A nanobody against a DUF503 protein from Sporosarcina

The target was a DUF503 domain-containing protein from Sporosarcina, or possibly one domain of it: MIVFAEFSFIIPMAASLKDKRAVLRRMIDRVKNGYNVSISELDHQNLWQRTTLGVAAVASSTEAAEREIRRVQKFLESNPEWQMTEVQIDYVR

The starting binder was a nanobody: QVQLVESGGGLVQAGGSLTLSCVASGRTLFFIYMGWFRQAPGKEREFVAAIKWSVGDTNYADSVKGRFTISRDDAKNTVYLQMNSLKPEETAVYYCAASTTGYDIDDPSQYKYWGQGTQVTVSS

Here is the predicted structure of the unmutated complex.
Amino acid sequence: MIVFAEFSFIIPMAASLKDKRAVLRRMIDRVKNGYNVSISELDHQNLWQRTTLGVAAVASSTEAAEREIRRVQKFLESNPEWQMTEVQIDYVR
Amino acid sequence: QVQLVESGGGLVQAGGSLTLSCVASGRTLFFIYMGWFRQAPGKEREFVAAIKWSVGDTNYADSVKGRFTISRDDAKNTVYLQMNSLKPEETAVYYCAASTTGYDIDDPSQYKYWGQGTQVTVSS
């Protein structure tokens, strides 16, 4: 079963693409190391105060995939350097 | 499909306390905010309080700061509104709501899901 999430953020204190990339690199690396998901930036790559991250979980049940996505959402929202502005969920399988 | 169910409303004397509960059920419980609104007869719905679903940050209308407390129980998918020092003008139907956006949390149009409401009556 595959659950796919899009999480959108603003990064209010980012003053450059370098500032944004530092936040993204740190958070994406932590997600990759701490959770059983695939994660990538999907949109706004050239905007320094915005990003959209895609997160995909594969599990034996939809419920298990949803739990992993919720754990990732909680982790991503715990970062004070950004603010989550939208969440969208797709059930792929 | 998401269902929000409020409970805990009732009659209370001015200066009294009441706790409202809102249980979220269904699939796709991926919110950014859950919150409370209220509507007195002949008035528009007004913002009371909101809490970030995943991390617990809170926001309050100025009129209730220091008297009302919003909280959540992750294990039960439940949000609570503790209301203390209630005033007669706070008589209203209280609605639970949930949003998948993080903008304008005091604007009812930003909330996608709504409960049926629970009546709170504050007598003198």

Residues were numbered sequentially along each chain, without an antibody scheme. All structures and verdicts on binding came from computation, and none from measurement.

The site spanned a helical face of the target, from Thr62 to Glu77, and a strand region, from Gln83 to Tyr91. In the binder's first recognition loop, CDR1, Phe30 lay against the target's Glu66, Ile69, Arg70 and Ile89. Thr28 touched target Tyr91, the backbone of Phe31 hydrogen-bonded to target Gln73, and Ile32 covered target Met84 through Val87. In CDR2, Ser54 and Val55 met target Glu77. In CDR3, Thr100 and Gly102 paired backbone to backbone with target Val87 and Thr85, and Tyr103 also met Thr85. Target Lys74 formed a salt bridge with the binder's framework Asp74, but sat near the like charge of binder Arg72.

Each mutant was made from the best binder so far, the working design, and compared with it.

With methionine in place of Phe30 and tyrosine in place of Gly102, the first mutant was predicted to bind much more weakly. It had no reliable bound structure, so its contacts were unknown. A flexible chain had replaced the ring between the target's helix and strand, and a bulky ring had appeared beside target Thr85. Either could have been responsible.

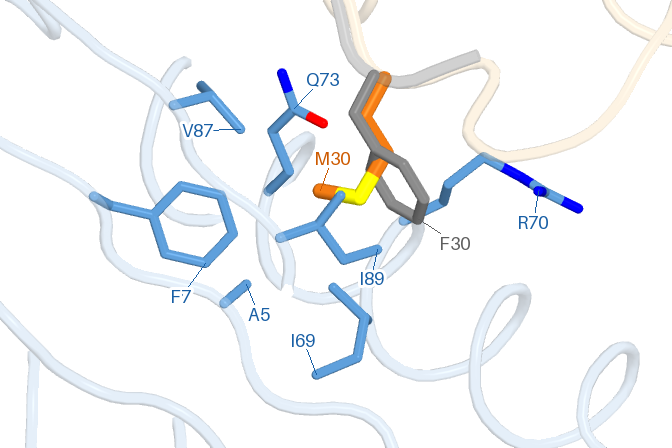
Methionine (orange) in place of binder Phe30 (gray), among target residues (blue) including Ile69, Arg70 and Ile89. Throughout, dashed lines are the polar contacts of just the one model drawn; the text goes by what most predictions agree on, which may be fewer bonds.

Isoleucine in place of Thr100, with glutamate in place of Gly102, made predicted affinity fall steeply. Both original residues had bonded to the target strand through their backbones. Such pairing needs a close approach, which the new side chains may have hindered, but the model was too uncertain to show this.

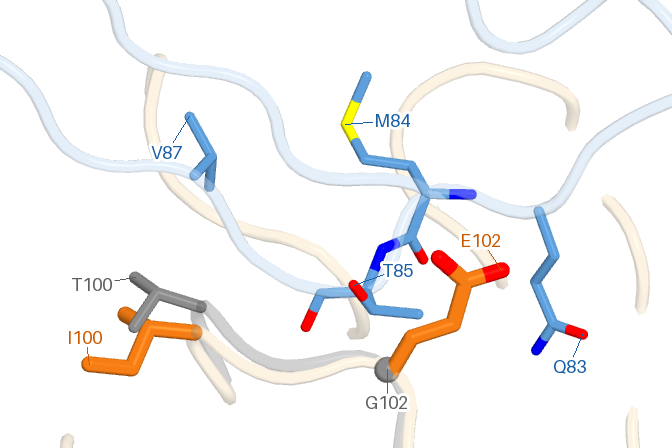
Isoleucine and glutamate in place of Thr100 and Gly102, laid onto the earlier pose beside target Thr85 and Val87.

Isoleucine in place of Thr28 was expected to hurt badly on its own. Threonine had rested on target Tyr91, and the mutant could not be placed convincingly. Exchanging a hydroxyl for a larger hydrocarbon branch might seem suitable beside an aromatic ring, but perhaps the loop had no room for it.

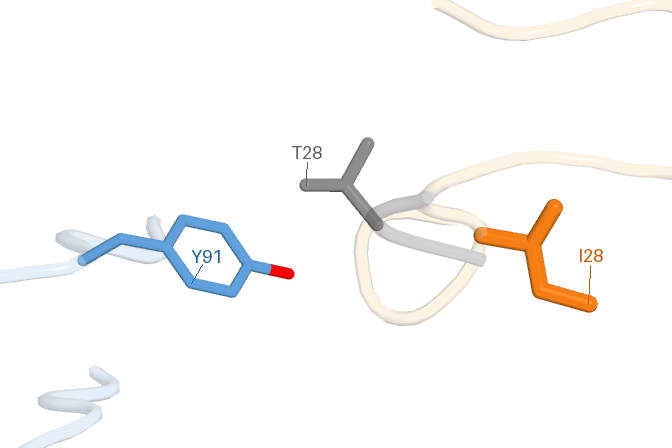
Isoleucine in place of Thr28, beside target Tyr91.

Tyrosine in place of Phe30 and threonine in place of Val55 were together predicted to weaken binding greatly. Each put a hydroxyl on a nonpolar side chain, the former near target Ile69 and Ile89, the latter near target Glu77. Burying a hydroxyl without a partner is costly, although no dependable structure emerged to show whether that happened.

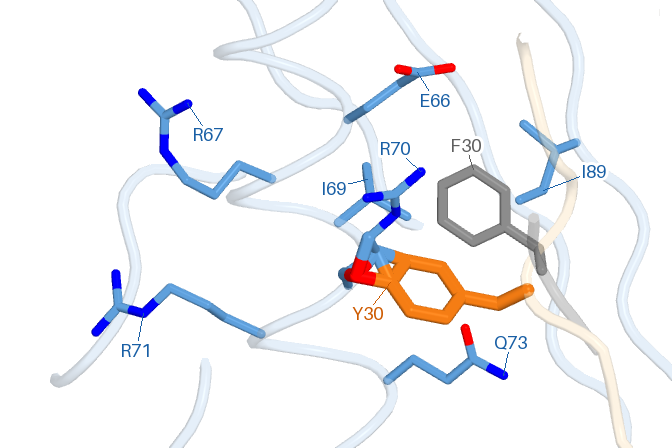
Tyrosine in place of Phe30, with target Glu66, Ile69, Arg70 and Ile89.

Leucine in place of Phe31 was predicted to be very harmful, and left the binder's position unresolved. Phe31 had bonded to target Gln73 through its backbone, which leucine could also offer, so the contacts did not explain the loss.

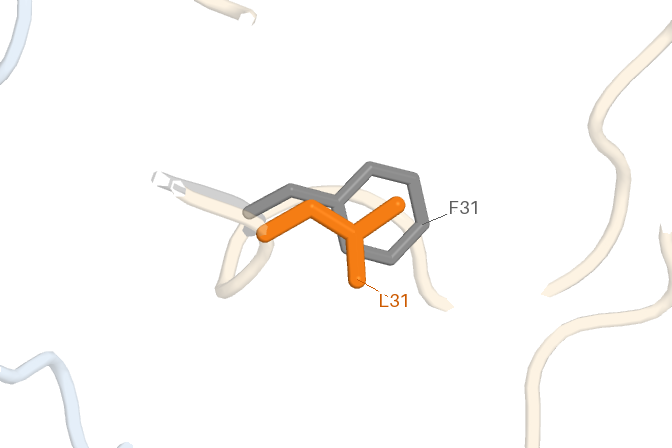
Leucine in place of Phe31, with no target residue near enough to draw.

The mutant with tryptophan in place of Phe30 and leucine in place of Tyr103 was predicted to bind more weakly. Tryptophan kept phenylalanine's packing partners and added a hydrogen bond to target Tyr91, while the backbone of binder Gly102 gained one to target Gln83. Leucine still touched target Thr85 but lacked tyrosine's hydrogen bond to it. Added bonds thus did not ensure a better design, and the cost could have come from either edit.

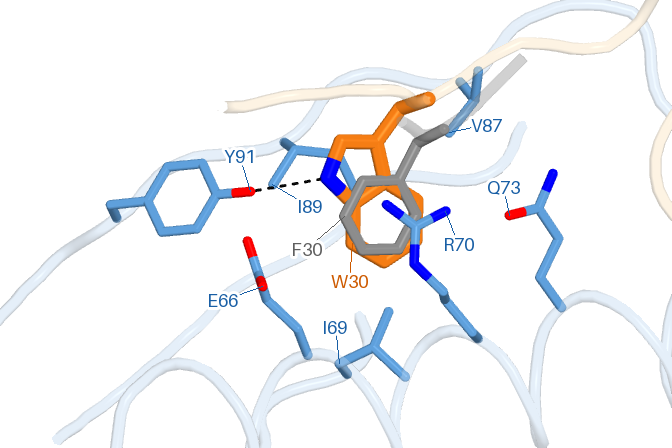
Tryptophan in place of Phe30, with target Ile69, Arg70, Ile89 and Tyr91.

Predicted affinity fell sharply with arginine in place of Gly102, and no trustworthy complex was obtained. This time the glycine had been changed alone. Having no side chain, glycine fits tight spaces and adopts backbone angles that other residues resist, and either property may have suited the pairing with target Thr85.

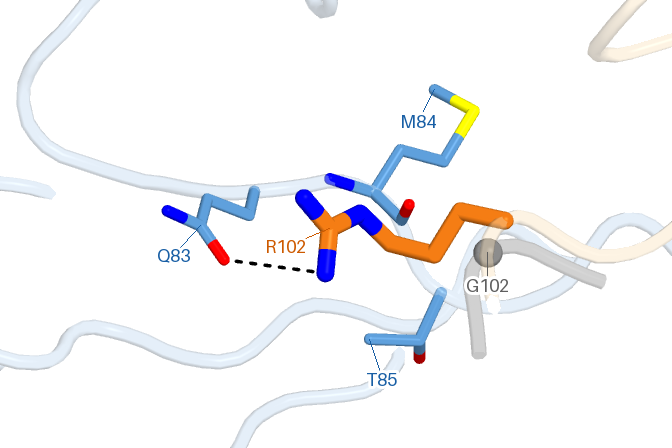
Arginine in place of Gly102, near target Gln83, Met84 and Thr85.

Glycine in place of Thr28, together with proline in place of Phe31, was predicted to strengthen binding. Where threonine had simply leaned on target Tyr91, the glycine backbone hydrogen-bonded to both Tyr91 and Glu66. Proline preserved the backbone bond to target Gln73, and binder Arg27 settled against target Thr62 and Tyr91. A flexible residue and a rigid one may have reshaped the loop for a closer fit, though neither was tested alone. Both entered the working design.

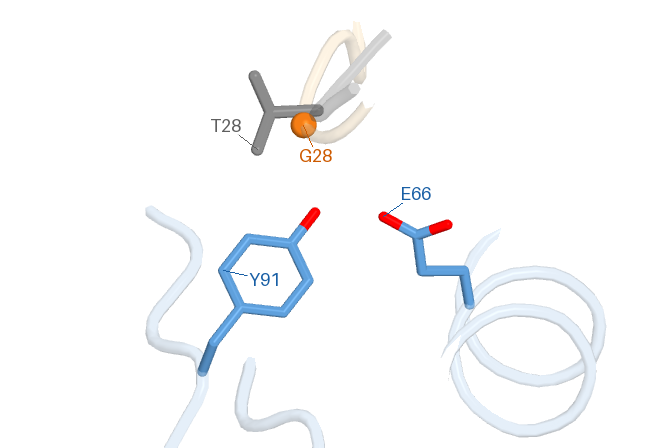
Glycine in place of Thr28, with target Glu66 and Tyr91.

Glutamine in place of Phe30 was predicted to weaken binding severely, and the mutant found no well-defined position. A polar amide was probably a poor substitute for a flat hydrophobic ring against target Ile69, Ile89 and the hydrocarbon stems of Glu66 and Arg70.

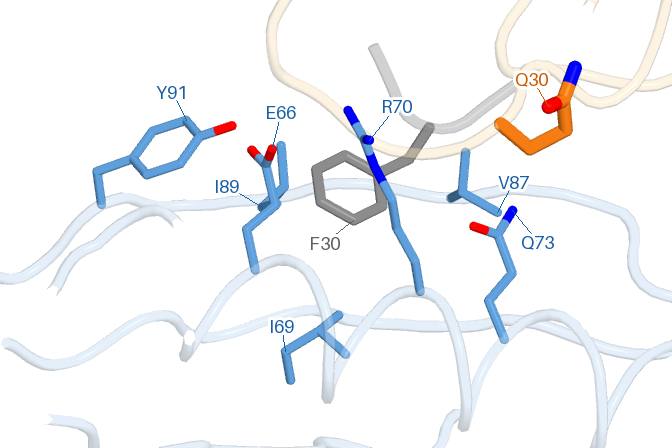
Glutamine in place of Phe30, among target Glu66, Ile69, Arg70 and Ile89.

Glutamate in place of Pro31 and leucine in place of Gly102 were expected to hurt greatly. The fate of the backbone bonds to target Gln73 and Thr85 could not be read from the uncertain model. Given the arginine result, losing the glycine might have sufficed, so the effect of glutamate remained open.

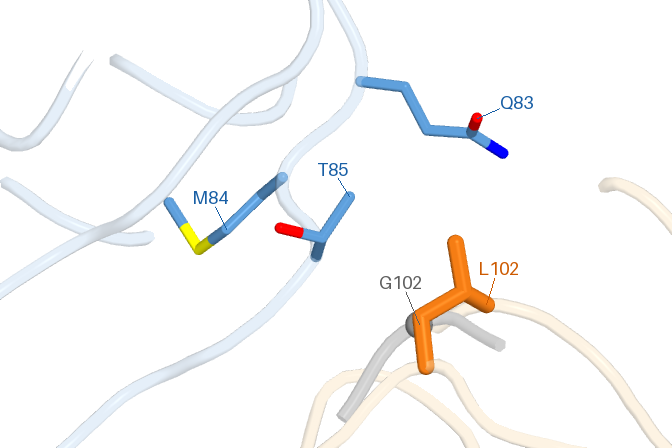
Leucine in place of Gly102, near target Gln83, Met84 and Thr85.

With phenylalanine in place of Leu29, predicted affinity rose, and the edit was carried forward. The backbone bonded to target Arg70 before and after, while binder Arg27 lost its contact with target Thr62. These contacts did not account for the gain; the ring may have steadied the loop itself.

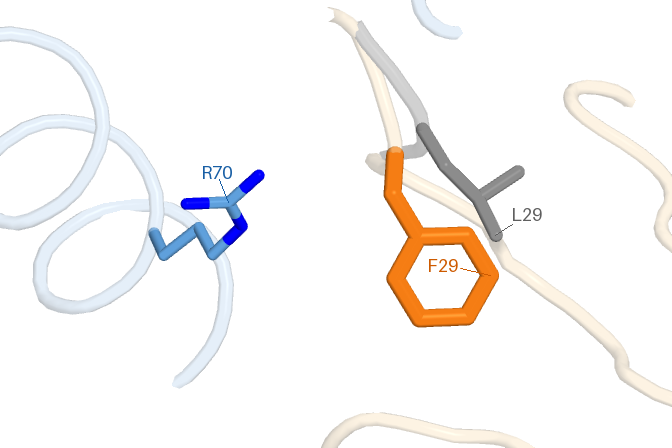
Phenylalanine in place of Leu29, beside target Arg70.

Histidine in place of Lys52 left predicted affinity essentially unchanged. Lysine had only grazed target Glu77, whereas histidine lay against it and formed a hydrogen bond, and binder Arg27 regained target Thr62. The closer fit may have been offset by giving up lysine's attraction to the acid. The working design kept lysine.

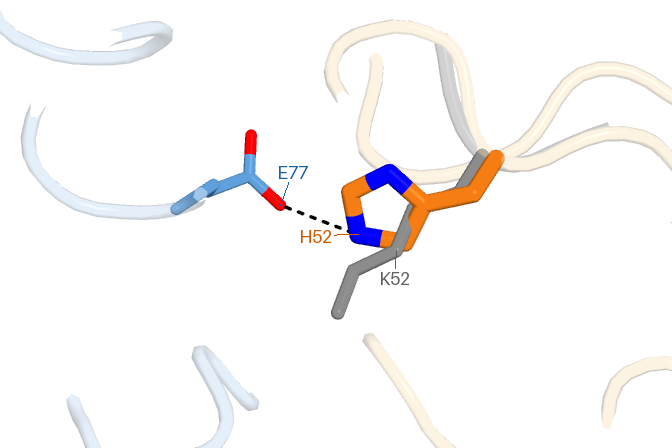
Histidine in place of Lys52, beside target Glu77.

Leucine in place of Phe29, combined with phenylalanine in place of Gly102, was predicted to be very harmful. Backbone bonds to target Arg70 and Thr85 survived, and binder Arg27 again touched target Thr62. Phe102, however, merely rested on target Gln83, to which the working design's glycine made a backbone hydrogen bond. That exchange plausibly added to the cost of undoing the gain at position 29.

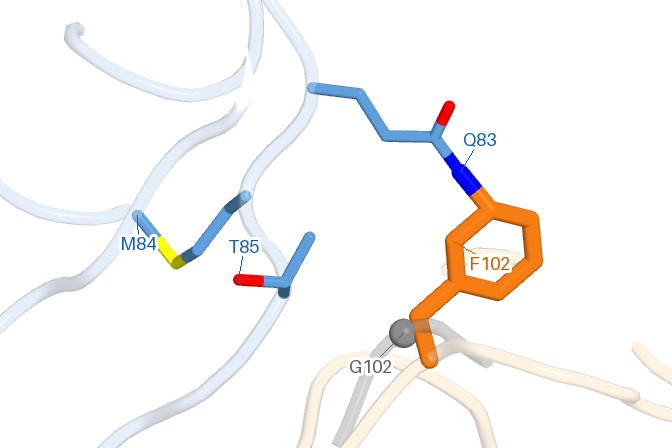
Phenylalanine in place of Gly102, with target Gln83, Met84 and Thr85.

A mutant carrying leucine in place of Phe29 and arginine in place of Ser54 was predicted to bind far more weakly. Position 29 lost its backbone bond to target Arg70. The new arginine stretched across target Arg70, Gln73, Lys74 and Glu77, but gave up serine's hydrogen bond to Glu77 and brought a positive charge close to Arg70. Repulsion and lost bonds may have outweighed the broader contact.

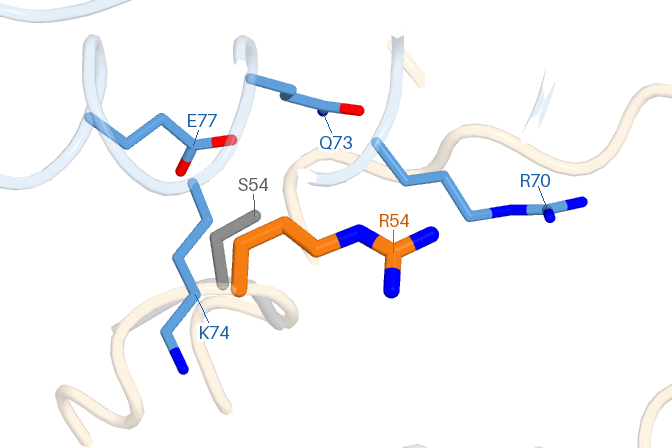
Arginine in place of Ser54, with target Arg70, Gln73, Lys74 and Glu77.

Histidine in place of Lys52, now with arginine in place of Asp107, was predicted to be helpful, and both edits joined the working design. Histidine again turned a glancing contact with target Glu77 into packing and a hydrogen bond. Position 107, in CDR3, had no lasting contact with the target in either form. Since histidine alone had been neutral, the charge reversal appeared to matter, by itself or in combination, perhaps through loop shape or longer-range electrostatics.

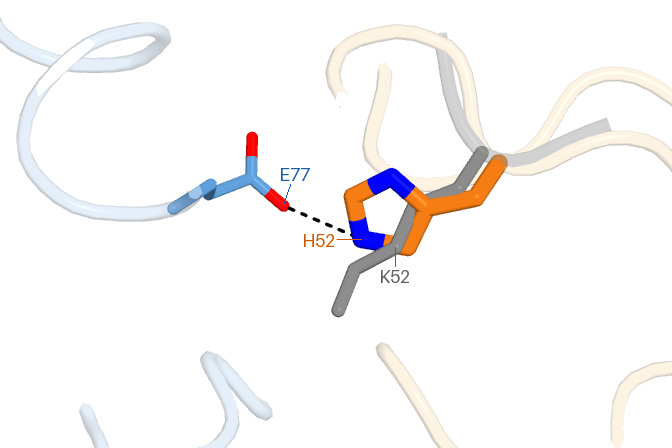
Histidine in place of Lys52 in the paired mutant, beside target Glu77.

Predicted affinity fell with tyrosine in place of Arg27 and leucine in place of Phe29. Tyrosine kept target Thr62 but left Tyr91 for Glu63 and Glu66, acidic residues that would generally favor arginine's charge. Leu29 only brushed target Arg70, without the backbone bond. Because leucine was already the less favored residue there, tyrosine's share was unclear.

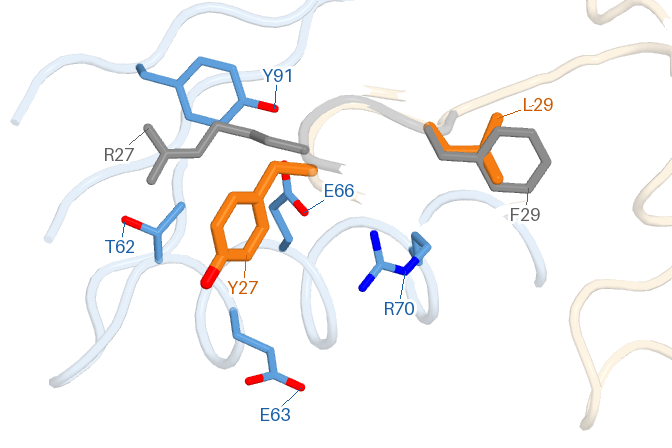
Tyrosine and leucine in place of Arg27 and Phe29, with target Thr62, Glu63, Glu66, Arg70 and Tyr91.

Valine in place of Ile32 and methionine in place of Tyr103 were predicted to weaken binding greatly. Isoleucine had spanned target Met84, Thr85, Glu86 and Val87, while valine, one carbon smaller, reached only Val87. Methionine lay against target Thr85, as tyrosine did, the latter by now without its hydrogen bond. The contacts pointed toward poorer coverage of the strand, although the edits were not separated.

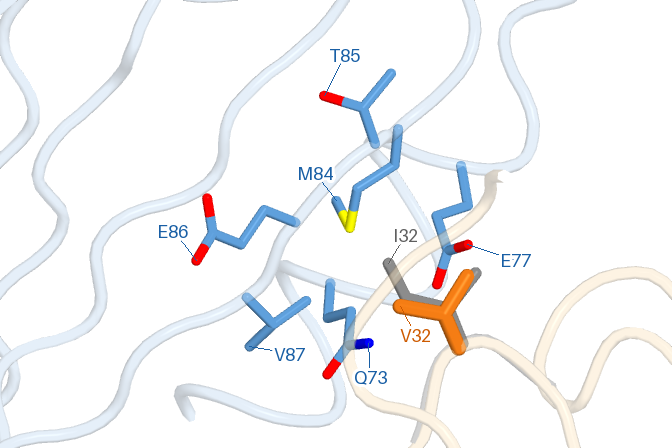
Valine in place of Ile32, with target Met84, Thr85, Glu86 and Val87.

Arginine in place of Gly28 and lysine in place of Phe30 were expected to hurt severely, and gave no credible binding arrangement. Arginine may have crowded the backbone's approach to target Glu66 and Tyr91, while lysine would have offered a charge to the hydrophobic patch at target Ile69 and Ile89.

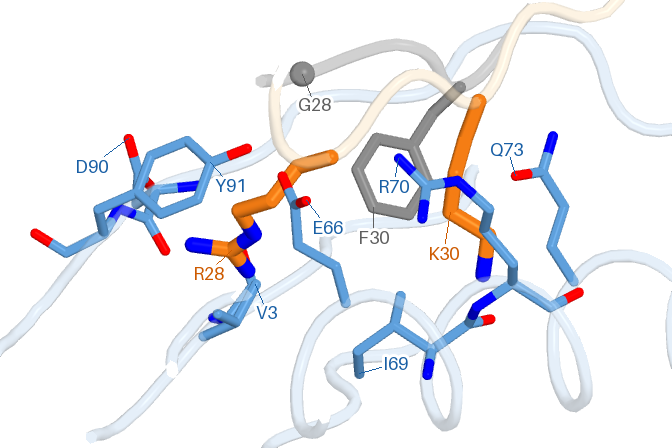
Arginine and lysine in place of Gly28 and Phe30, laid onto the earlier pose near target Glu66, Ile69, Arg70 and Tyr91.

With serine in place of Arg27 and lysine in place of Ser54, predicted affinity fell steeply, and the complex could not be modelled reliably. Serine was probably too short to span target Thr62 and Tyr91. Lysine, like arginine before it, would have put a long cation near target Arg70 and Lys74, but neither had been tried alone at position 54.

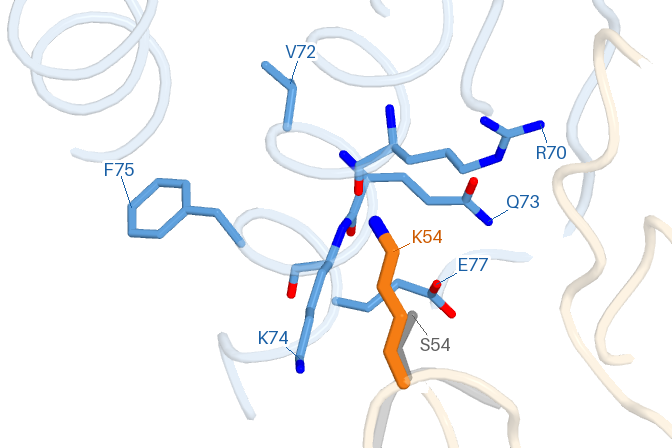
Lysine in place of Ser54, laid onto the earlier pose near target Arg70, Gln73, Lys74 and Glu77.

The best design overall carried Gly28, Phe29, Pro31, His52 and Arg107. Its interface was modelled with confidence, and it was predicted to bind far more tightly than the starting nanobody.

Its sequence was: QVQLVESGGGLVQAGGSLTLSCVASGRGFFPIYMGWFRQAPGKEREFVAAIHWSVGDTNYADSVKGRFTISRDDAKNTVYLQMNSLKPEETAVYYCAASTTGYDIDRPSQYKYWGQGTQVTVSS

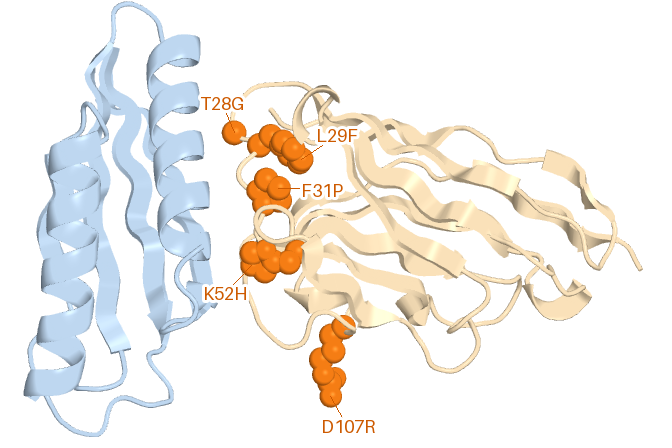
The whole final complex, with the target pale blue, the binder pale orange and side chains that differ from the start as orange spheres.

The predictions favored a binder whose CDR1 bridged the target's helix and strand with hydrophobic side chains: phenylalanine at 30 against target Ile69 and Ile89, and isoleucine at 32 along target Met84 to Val87. Around these, the loop bonded through its backbone to target Glu66, Arg70, Gln73 and Tyr91. It fared best with glycine at 28 and proline at 31 as a pair, phenylalanine at 29, and Arg27 retained against target Thr62 and Tyr91.

In CDR3 they favored backbone pairing with the target strand through Thr100 and a glycine at 102, with Tyr103 resting on target Thr85. Target Glu77 was best served by compact hydrogen-bonding partners, binder Ser54 and His52, the latter bringing a predicted gain only alongside Arg107. Binder Asp74 supplied an acid for target Lys74.

The clearest things to avoid, each shown by a lone edit, were glutamine at 30, isoleucine at 28, leucine at 31 and arginine at 102, where every other replacement tried also belonged to a much poorer mutant. Paired edits argued less firmly against long positive side chains at 54 and a smaller one at 32. Extra contacts alone were an unreliable guide to predicted affinity, which seemed to depend as much on letting the loop backbones lie close to the target.